The starting design was a 119-residue nanobody (VHH) directed at a 2Fe-2S ferredoxin-type domain-containing protein from Chlorobiales. All structures and binding effects here were computed, not measured, and may be mistaken.

Target sequence: MRIEITVRYGNGKEKCVTIETENVTQRSLQDLALDEGVQIGGACGGIGLCTTCRVQVTRGAEHLPPLTRAEKEFLAQKLLNSQERLACQIAPQSDLSVVLDK

Starting nanobody: QVQLVESGGGLVQPGGSLRLSCAASGSISKFYYMGWYRQAPGEQRESVASMLLDFMTHYADSVKGRFTISRDNAKNTVALQMNSLKPEDTAVYYCHAISLEGGRDEQYWGQGTQVTVSS

This is the structural model for those sequences.
């Protein structure tokens, strides 16, 4: 399984981090990114009740778990858009590409 | 400039109750998230209770049934009613809030209030 994280900075610079793991994991994208030195939000401690861990999913969205109740409410309140997921609420099961705006 | 100010901490005997309150000062957008964290000496900070959009709540398993989070939207405050307190609830309790400002999450933390549960 190959996970690509593109980190975009406000100055136009980008950093790409690639995570390769052999098997399905119960670990969230947020936790996997942190192991590679990429902090994706974390204000709510990974319980899925804030949007600080938002990422834009550019590839692999069809293999992600359904939206959580909080994610559905965030979408309805326009606190997330339709291409965004909470990194703490997704455990990648297949190849995934995301963008994180810093 | 936004500041969160906690109040209501103190010393209480086991089985007792305390009510923590947190008020925001300054010119404020509404927070879409408010909550409480705690940290005991030598331990990591942990989420205790939180509220999303005035209705969706989460509690740590260790406090379920004993603690109740509530918000007063008219006063832009959040409170934590703590009943049946135990010595393991001893910690500094922090107020936490998040707003969405211009597409960015802005986080706010209070200075903390000490809760001590001891005979």
């Amino acid at each position: 399984m190959r996970i690509e994280i593109t980190v975009r900075y406000g100055n136009g610079k980008e950093k790409c981090v690639t995570i390769e793991t052999e098997n399905v994991t119960q670990r969230s994208l947020q936790d996997l990114a942190l192991d590679e030195g990429v902090q994706i939000g974390g204000a709510c401690g990974g319980i899925g009740l804030c949007t600080t861990c938002r990422v834009q999913v550019t590839r692999g969205a069809e293999h992600l778990p359904p939206l959580t109740r909080a994610e559905k409410e965030f979408l309805a309140q326009k606190l997330l858009n339709s291409q965004e997921r909470l990194a703490c609420q997704i455990a990648p099961q297949s190849d995934l590409s995301v963008v994180l705006d810093k | 400039q936004v500041q969160l100010v906690e109040s209501g901490g103190g010393l209480v005997q086991p089985g007792g109750s305390l009510r923590l309150s947190c008020a925001a000062s300054g010119s404020i957008s509404k927070f879409y998230y408010m909550g409480w964290y705690r940290q005991a000496p030598g331990e990591q900070r942990e989420s205790v209770a939180s509220m999303l959009l005035d209705f969706m709540t989460h509690y740590a398993d260790s406090v379920k049934g004993r603690f109740t989070i509530s918000r007063d939207n008219a006063k832009n405050t959040v409170a934590l009613q703590m009943n049946s307190l135990k010595p393991e609830d001893t910690a500094v309790y922090y107020c936490h809030a998040i707003s969405l400002e211009g597409g960015r999450d802005e986080q706010y933390w209070g200075q903390g209030t000490q809760v001590t549960v001891s005979s």

Numbering runs sequentially along each chain, without an antibody scheme. The nanobody sat across a target loop spanning A43 to T52 and a helix spanning R69 to Q77. In CDR1, its Y32 reached between loop and helix while Y33 lay against the loop. Its CDR2 met the helix through L52, L53, F55 and M56. Its CDR3 stretched from target A43 to target L79, and its framework Y37 hydrogen-bonded to the A43 backbone.

## Variant 1: position 32

The change from Y to P at position 32 seemed to hurt predicted binding. The tyrosine had rested against target C50, F74 and L79 and hydrogen-bonded to both the side chain and backbone of T51. The proline variant could not be placed reliably, plausibly because proline lacks both the aromatic ring and the hydroxyl.

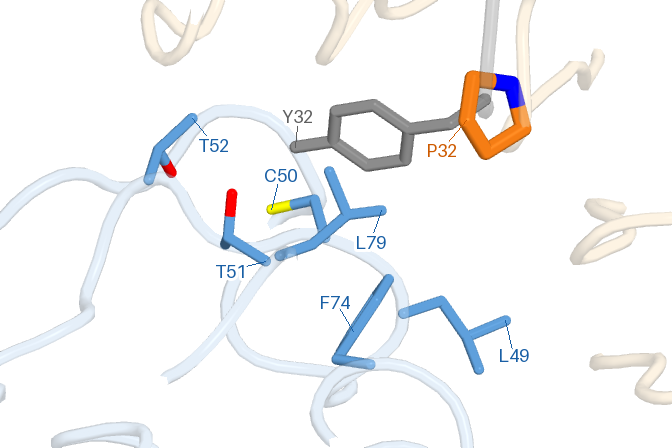
Y to P at position 32, with the old side chain gray, the new one orange, and target residues including C50, T51, F74 and L79 blue. These views use one predicted model apiece and draw its polar contacts as dashes; a bond that most other predictions lack is treated as absent in the text.

## Variant 2: position 52

What L to Y at position 52 did to modelled binding, relative to the best design so far, was reduce it. Leucine had nestled among target L49, A70 and F74. No trustworthy pose emerged with tyrosine, whose larger ring may have crowded this nonpolar patch.

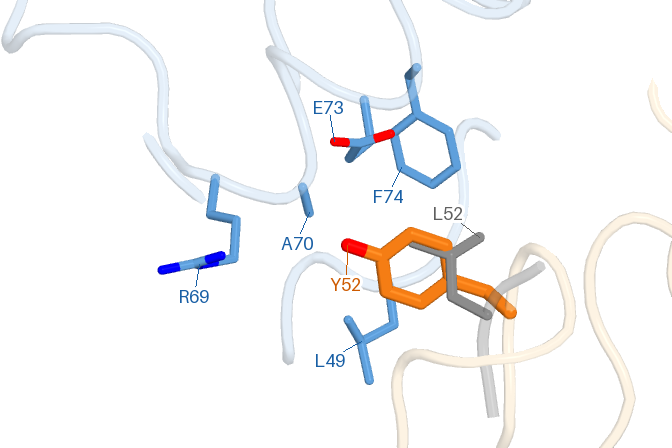
L to Y at position 52, near target L49, A70 and F74.

## Variant 3: position 100

L to A at position 100 left predicted affinity about as it was. Leucine had leaned on target L79, which alanine only grazed. That hydrophobic contact apparently contributed little, and the substitution was not kept.

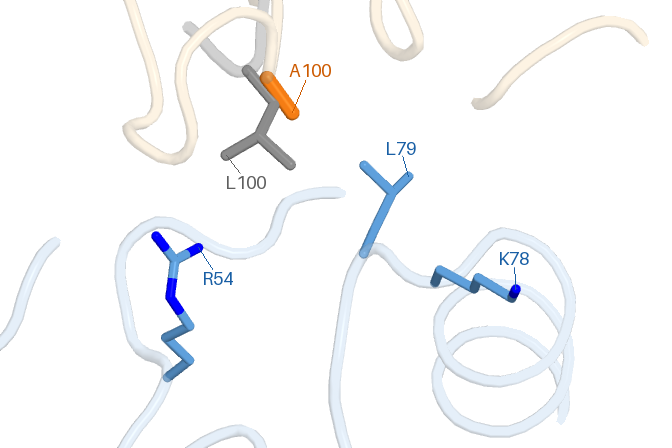
L to A at position 100, with target R54, K78 and L79.

## Variant 4: positions 32, 52 and 100

With Y to F at position 32, L to R at position 52 and L to S at position 100, recognition of the target was expected to deteriorate. The complex could not be modelled with confidence. Phenylalanine lacked the hydroxyl for bonding to target T51, arginine brought charge to a nonpolar patch, and serine offered target L79 little surface. No single substitution could be blamed.

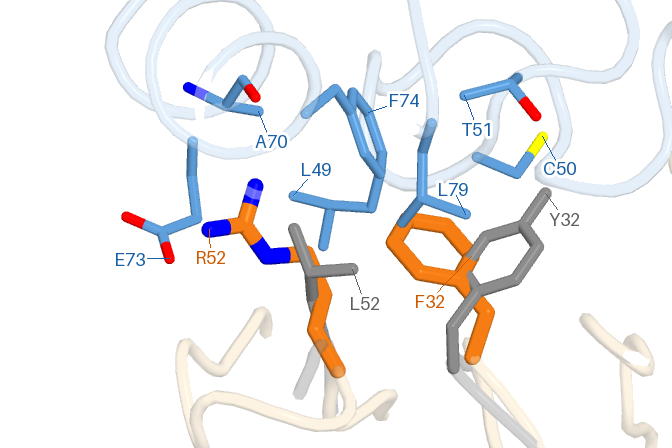
Y to F at position 32 and L to R at position 52, laid onto the earlier design's pose near target L49, T51 and F74.

## Variant 5: position 56

The M to I change at position 56 seemed to do essentially nothing to predicted binding. Methionine had touched target L49, R69 and A70, whereas isoleucine reached only R69. Elsewhere, binder R104 gained a hydrogen bond to the backbone of target K102, perhaps offsetting the loss. Methionine stayed.

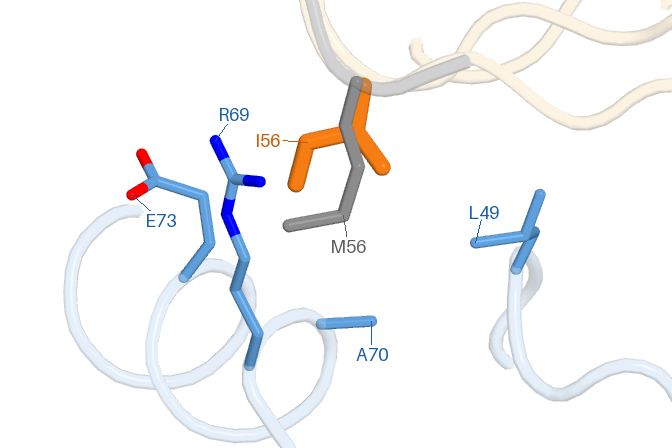
M to I at position 56, beside target L49, R69, A70 and E73.

## Variant 6: position 53

The effect of L to D at position 53 was to reduce computed binding. Leucine had lain along target E73 and Q77. The aspartate variant had no dependable pose, but repulsion between its carboxylate and that of E73 was a reasonable suspect.

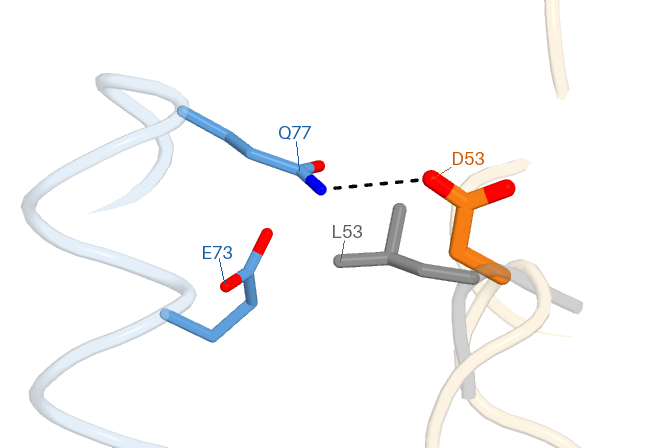
L to D at position 53, with target E73 and Q77.

## Variant 7: position 52

L to E at position 52 weakened predicted affinity. No convincing arrangement of the complex was found. Burying a carboxylate among target L49, A70 and F74 would strip away its water without supplying a countercharge, a likely cost that leucine avoided.

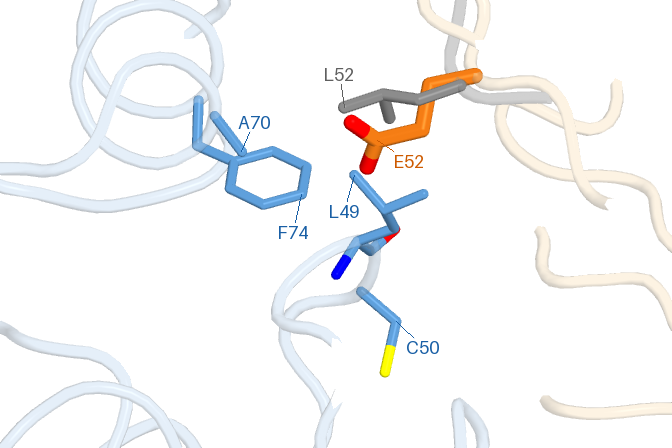
L to E at position 52, laid onto the earlier design's pose near target L49, A70 and F74.

## Variant 8: position 53

With L to N at position 53, recognition was expected to continue largely unaltered. Asparagine traded leucine's packing against target E73 and Q77 for a hydrogen bond to Q77. Since asparagine resembles aspartate but is neutral, this suggested that charge had been aspartate's problem. Leucine was retained.

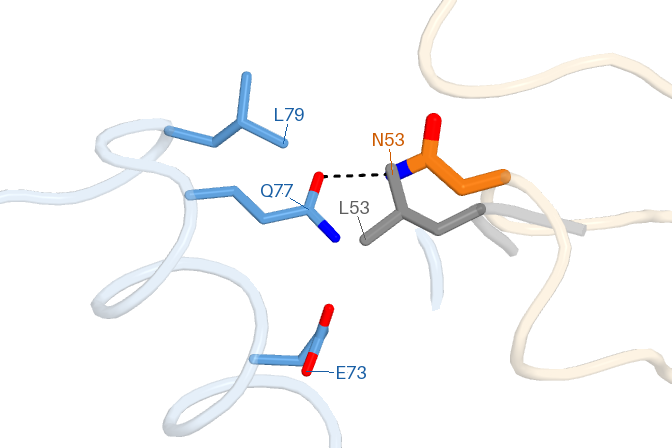
L to N at position 53, near target E73, Q77 and L79.

## Variant 9: position 32

The Y to T change at position 32 appeared to harm modelled binding, and left the pose uncertain. Threonine has a hydroxyl, but was probably too short to deliver it to target T51 while also covering C50, F74 and L79. A shared functional group need not reach the same partner.

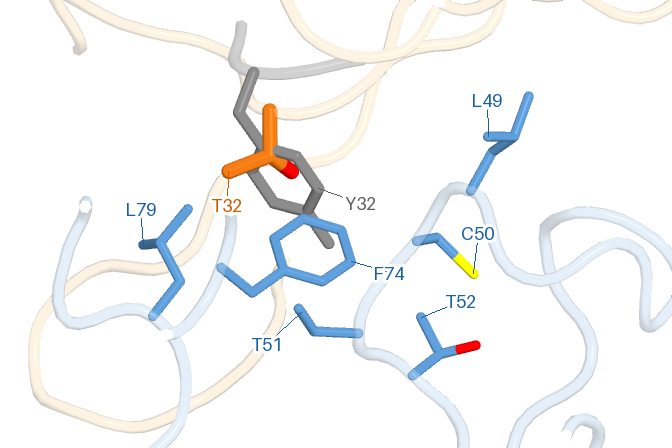
Y to T at position 32, among target C50, T51, F74 and L79.

## Variant 10: position 33

What Y to Q at position 33 did to predicted binding was essentially nothing. Packing against target C44 and L49 gave way to a hydrogen bond with the L49 backbone. Binder Y32, M56 and H96 also lost touch with target C50, L49 and A43, respectively. The new bond may have compensated, but tyrosine stayed.

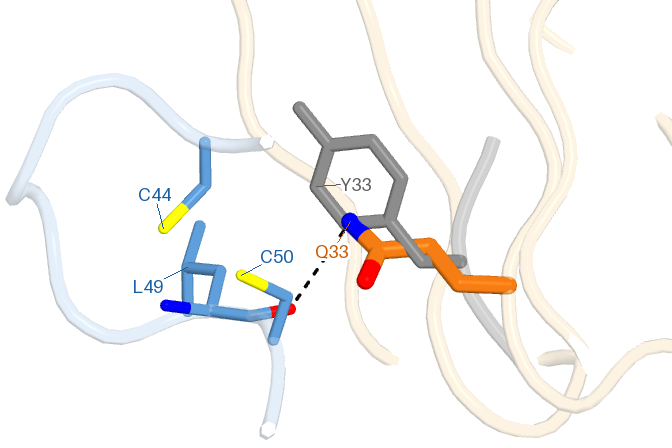
Y to Q at position 33, with target C44, L49 and C50.

## Variant 11: position 96

H to Y at position 96 lowered computed affinity. Histidine had sat against target A43, and the tyrosine variant could not be positioned confidently. With binder Y37 and Q107 also gathered around that alanine, there may have been little room for a larger ring. The starting sequence remained the best design so far.

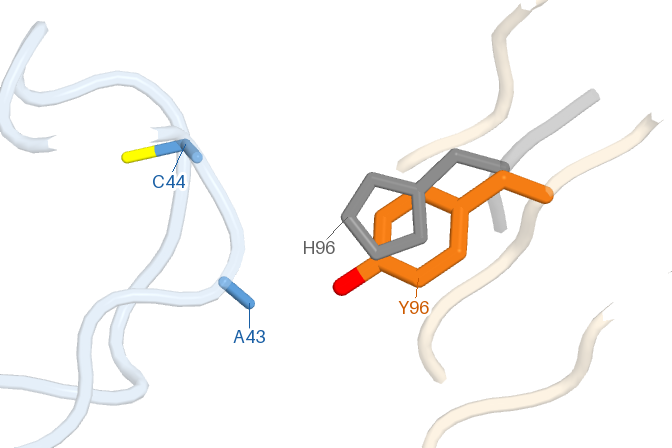
H to Y at position 96, beside target A43 and C44.

## Variant 12: position 100

With L to R at position 100, recognition was predicted to improve greatly. Arginine preserved the packing against target L79 and added hydrogen bonds to target T51 and the L79 backbone. The backbone of binder G103 also gained a hydrogen bond to target R54.

Arginine combines a long aliphatic stem with a tip rich in hydrogen-bond donors, so it can pack and bond at once. Those gains apparently outweighed the closeness of its positive charge to target R54. This became the best design so far.

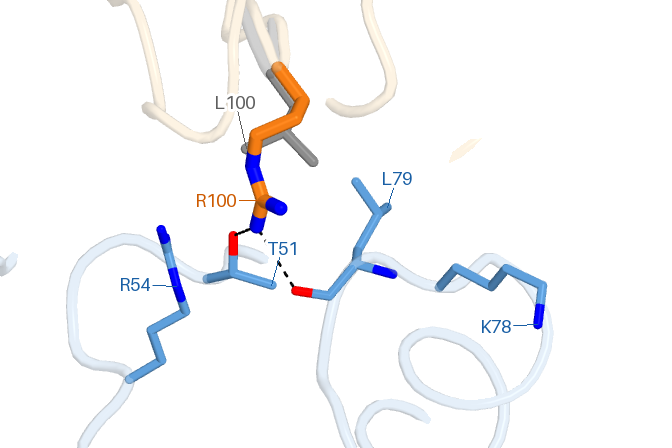
L to R at position 100, with target T51, R54, K78 and L79.

## Variant 13: position 56

The M to I change at position 56, now alongside binder R100, seemed to make little difference to predicted binding. Isoleucine again held on to target R69 while giving up L49 and A70, suggesting that those contacts of methionine were dispensable. It was not carried forward.

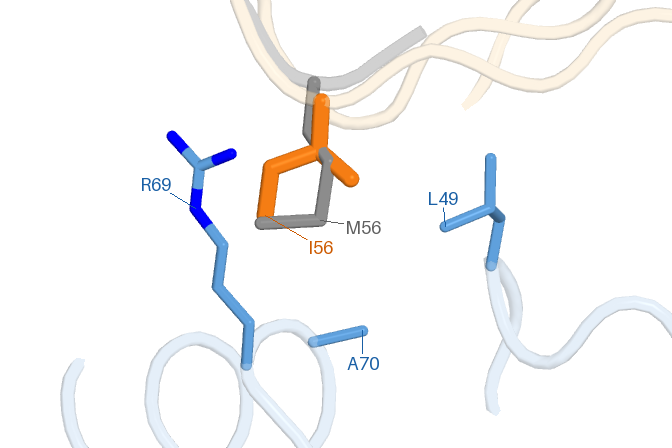
M to I at position 56, near target L49, R69 and A70.

## Variant 14: position 104

Relative to the best design so far, R to P at position 104 reduced modelled binding. Arginine had only brushed target R54 and K102, and proline still brushed R54, so direct contacts explained little. However, neighbouring binder G103 lost its backbone hydrogen bond to target R54. Proline restricts backbone geometry and may have disfavoured the loop shape that bond required.

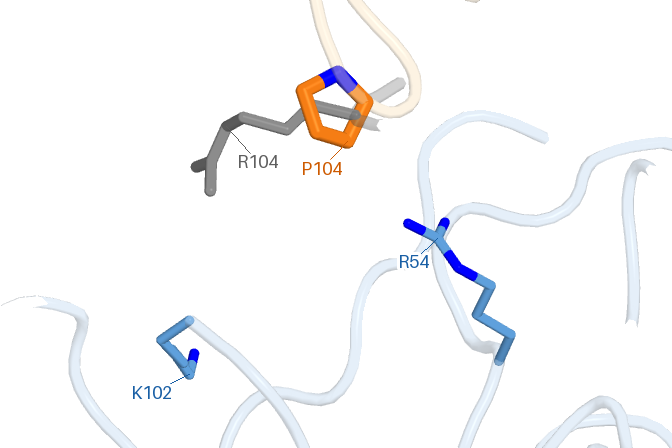
R to P at position 104, with target R54 and K102.

## Variant 15: position 32

Y to V at position 32 sharply weakened predicted affinity, and no reliable pose was obtained. Valine's side chain cannot hydrogen-bond to target T51 and offers much less surface to C50, F74 and L79. Together with proline and threonine, it suggested that small residues could not fill this site.

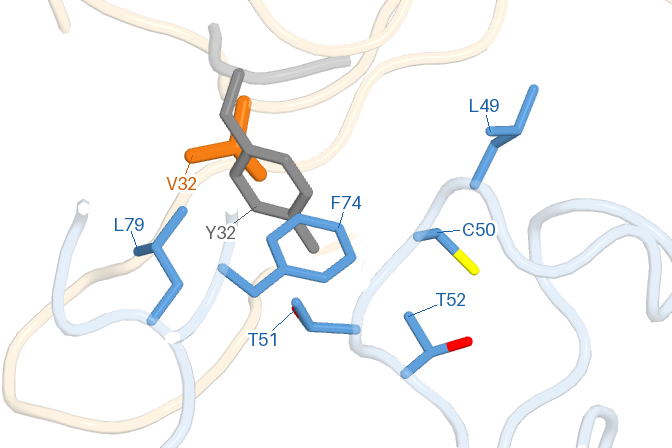
Y to V at position 32, among target C50, T51, F74 and L79.

## Variant 16: positions 50, 52 and 54

With S to A at position 50, L to T at position 52 and D to S at position 54, recognition was expected to improve. Binder position 50 only skimmed target I47 and L49, before and after. Threonine kept leucine's contact with target L49 but lost A70 and F74. The new serine hydrogen-bonded to target E73, where aspartate had had no stable partner.

Contacts shifted elsewhere too. Binder Y32 gained packing against target T51, and binder M56 against target E73, while binder L53 and F55 lost their packing on the helix. Removing a negative charge near E73 plausibly helped, although no variant isolated that effect. All three substitutions were carried forward.

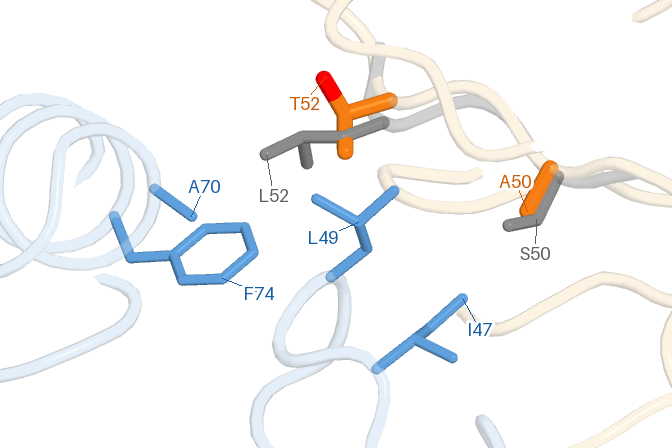
L to T at position 52 and S to A at position 50, with target I47, L49, A70 and F74.

## Variant 17: position 56

The M to I change at position 56, made in the remodelled CDR2, seemed to help predicted binding and was kept. Isoleucine touched target R69, A70 and E73, just as methionine had. The gains lay nearby, where binder T52 and the backbones of binder L53 and S54 formed hydrogen bonds to target E73.

The stiffer, branched side chain may have settled the loop around that glutamate. This substitution had twice been neutral, so its value evidently depended on its neighbours.

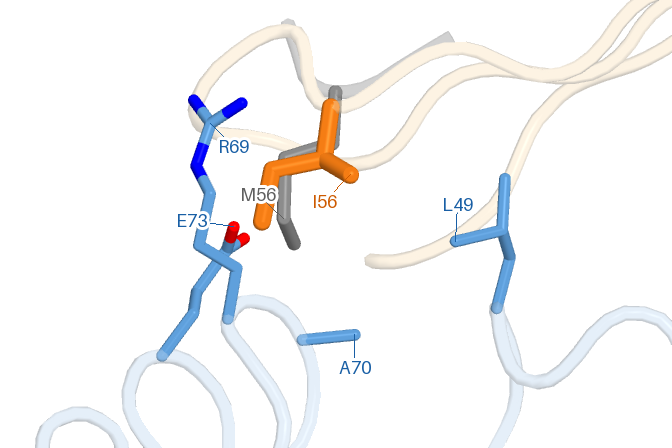
M to I at position 56, with target L49, R69, A70 and E73.

## Variant 18: position 105

What D to G at position 105 did to computed binding was reduce it severely. Aspartate had formed a salt bridge with target R54, hydrogen-bonded to target T51 and the backbone of target T52, and packed against the latter residue. Glycine made no lasting contact.

Binder Y32 also lost its packing against target T51. Binder R100 left target T51 and R54 and bonded to the Q77 backbone, while binder R104 bonded to the backbones of target T52 and R54. These replacements apparently fell short, perhaps partly because aspartate had balanced a cluster of positive charges. The substitution was dropped.

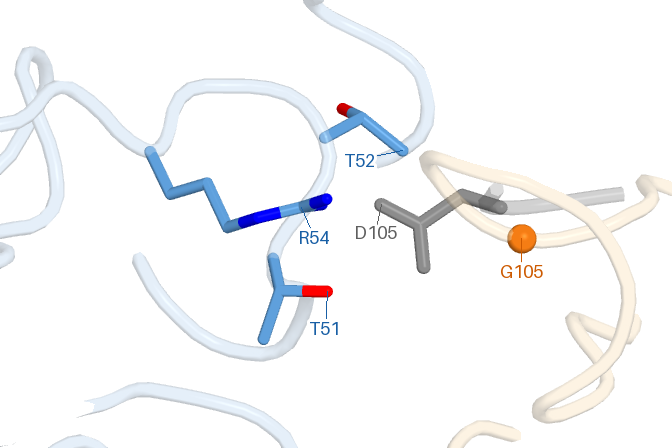
D to G at position 105, beside target T51, T52 and R54.

## The resulting design

The best design overall was variant 17, with a confidently modelled interface and far better predicted binding than the start. It carried S to A at position 50, L to T at position 52, D to S at position 54, M to I at position 56 and L to R at position 100.

Final sequence: QVQLVESGGGLVQPGGSLRLSCAASGSISKFYYMGWYRQAPGEQRESVAAMTLSFITHYADSVKGRFTISRDNAKNTVALQMNSLKPEDTAVYYCHAISREGGRDEQYWGQGTQVTVSS

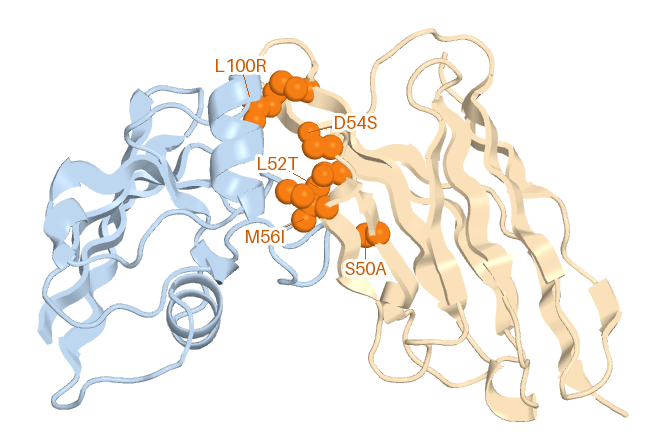
The whole final complex, with the target pale blue, the binder pale orange and side chains that differ from the start as orange spheres.

Around target T51, the predictions favored a binder with tyrosine at 32 for aromatic packing and hydrogen bonds, arginine at 100 to reach both T51 and L79, and aspartate at 105 to pair with target R54. At the helix, they favored a CDR2 that offered hydrogen bonds to target E73, with small, neutral residues at 50, 52 and 54 and, in that setting, isoleucine at 56. Binder position 33 tolerated glutamine, and 53 tolerated asparagine.

The binder changes to avoid, by the same predictions, were small residues at 32, tyrosine or glutamate at 52, a negative charge at 53, a larger ring at 96, proline at 104 and loss of the aspartate side chain at 105.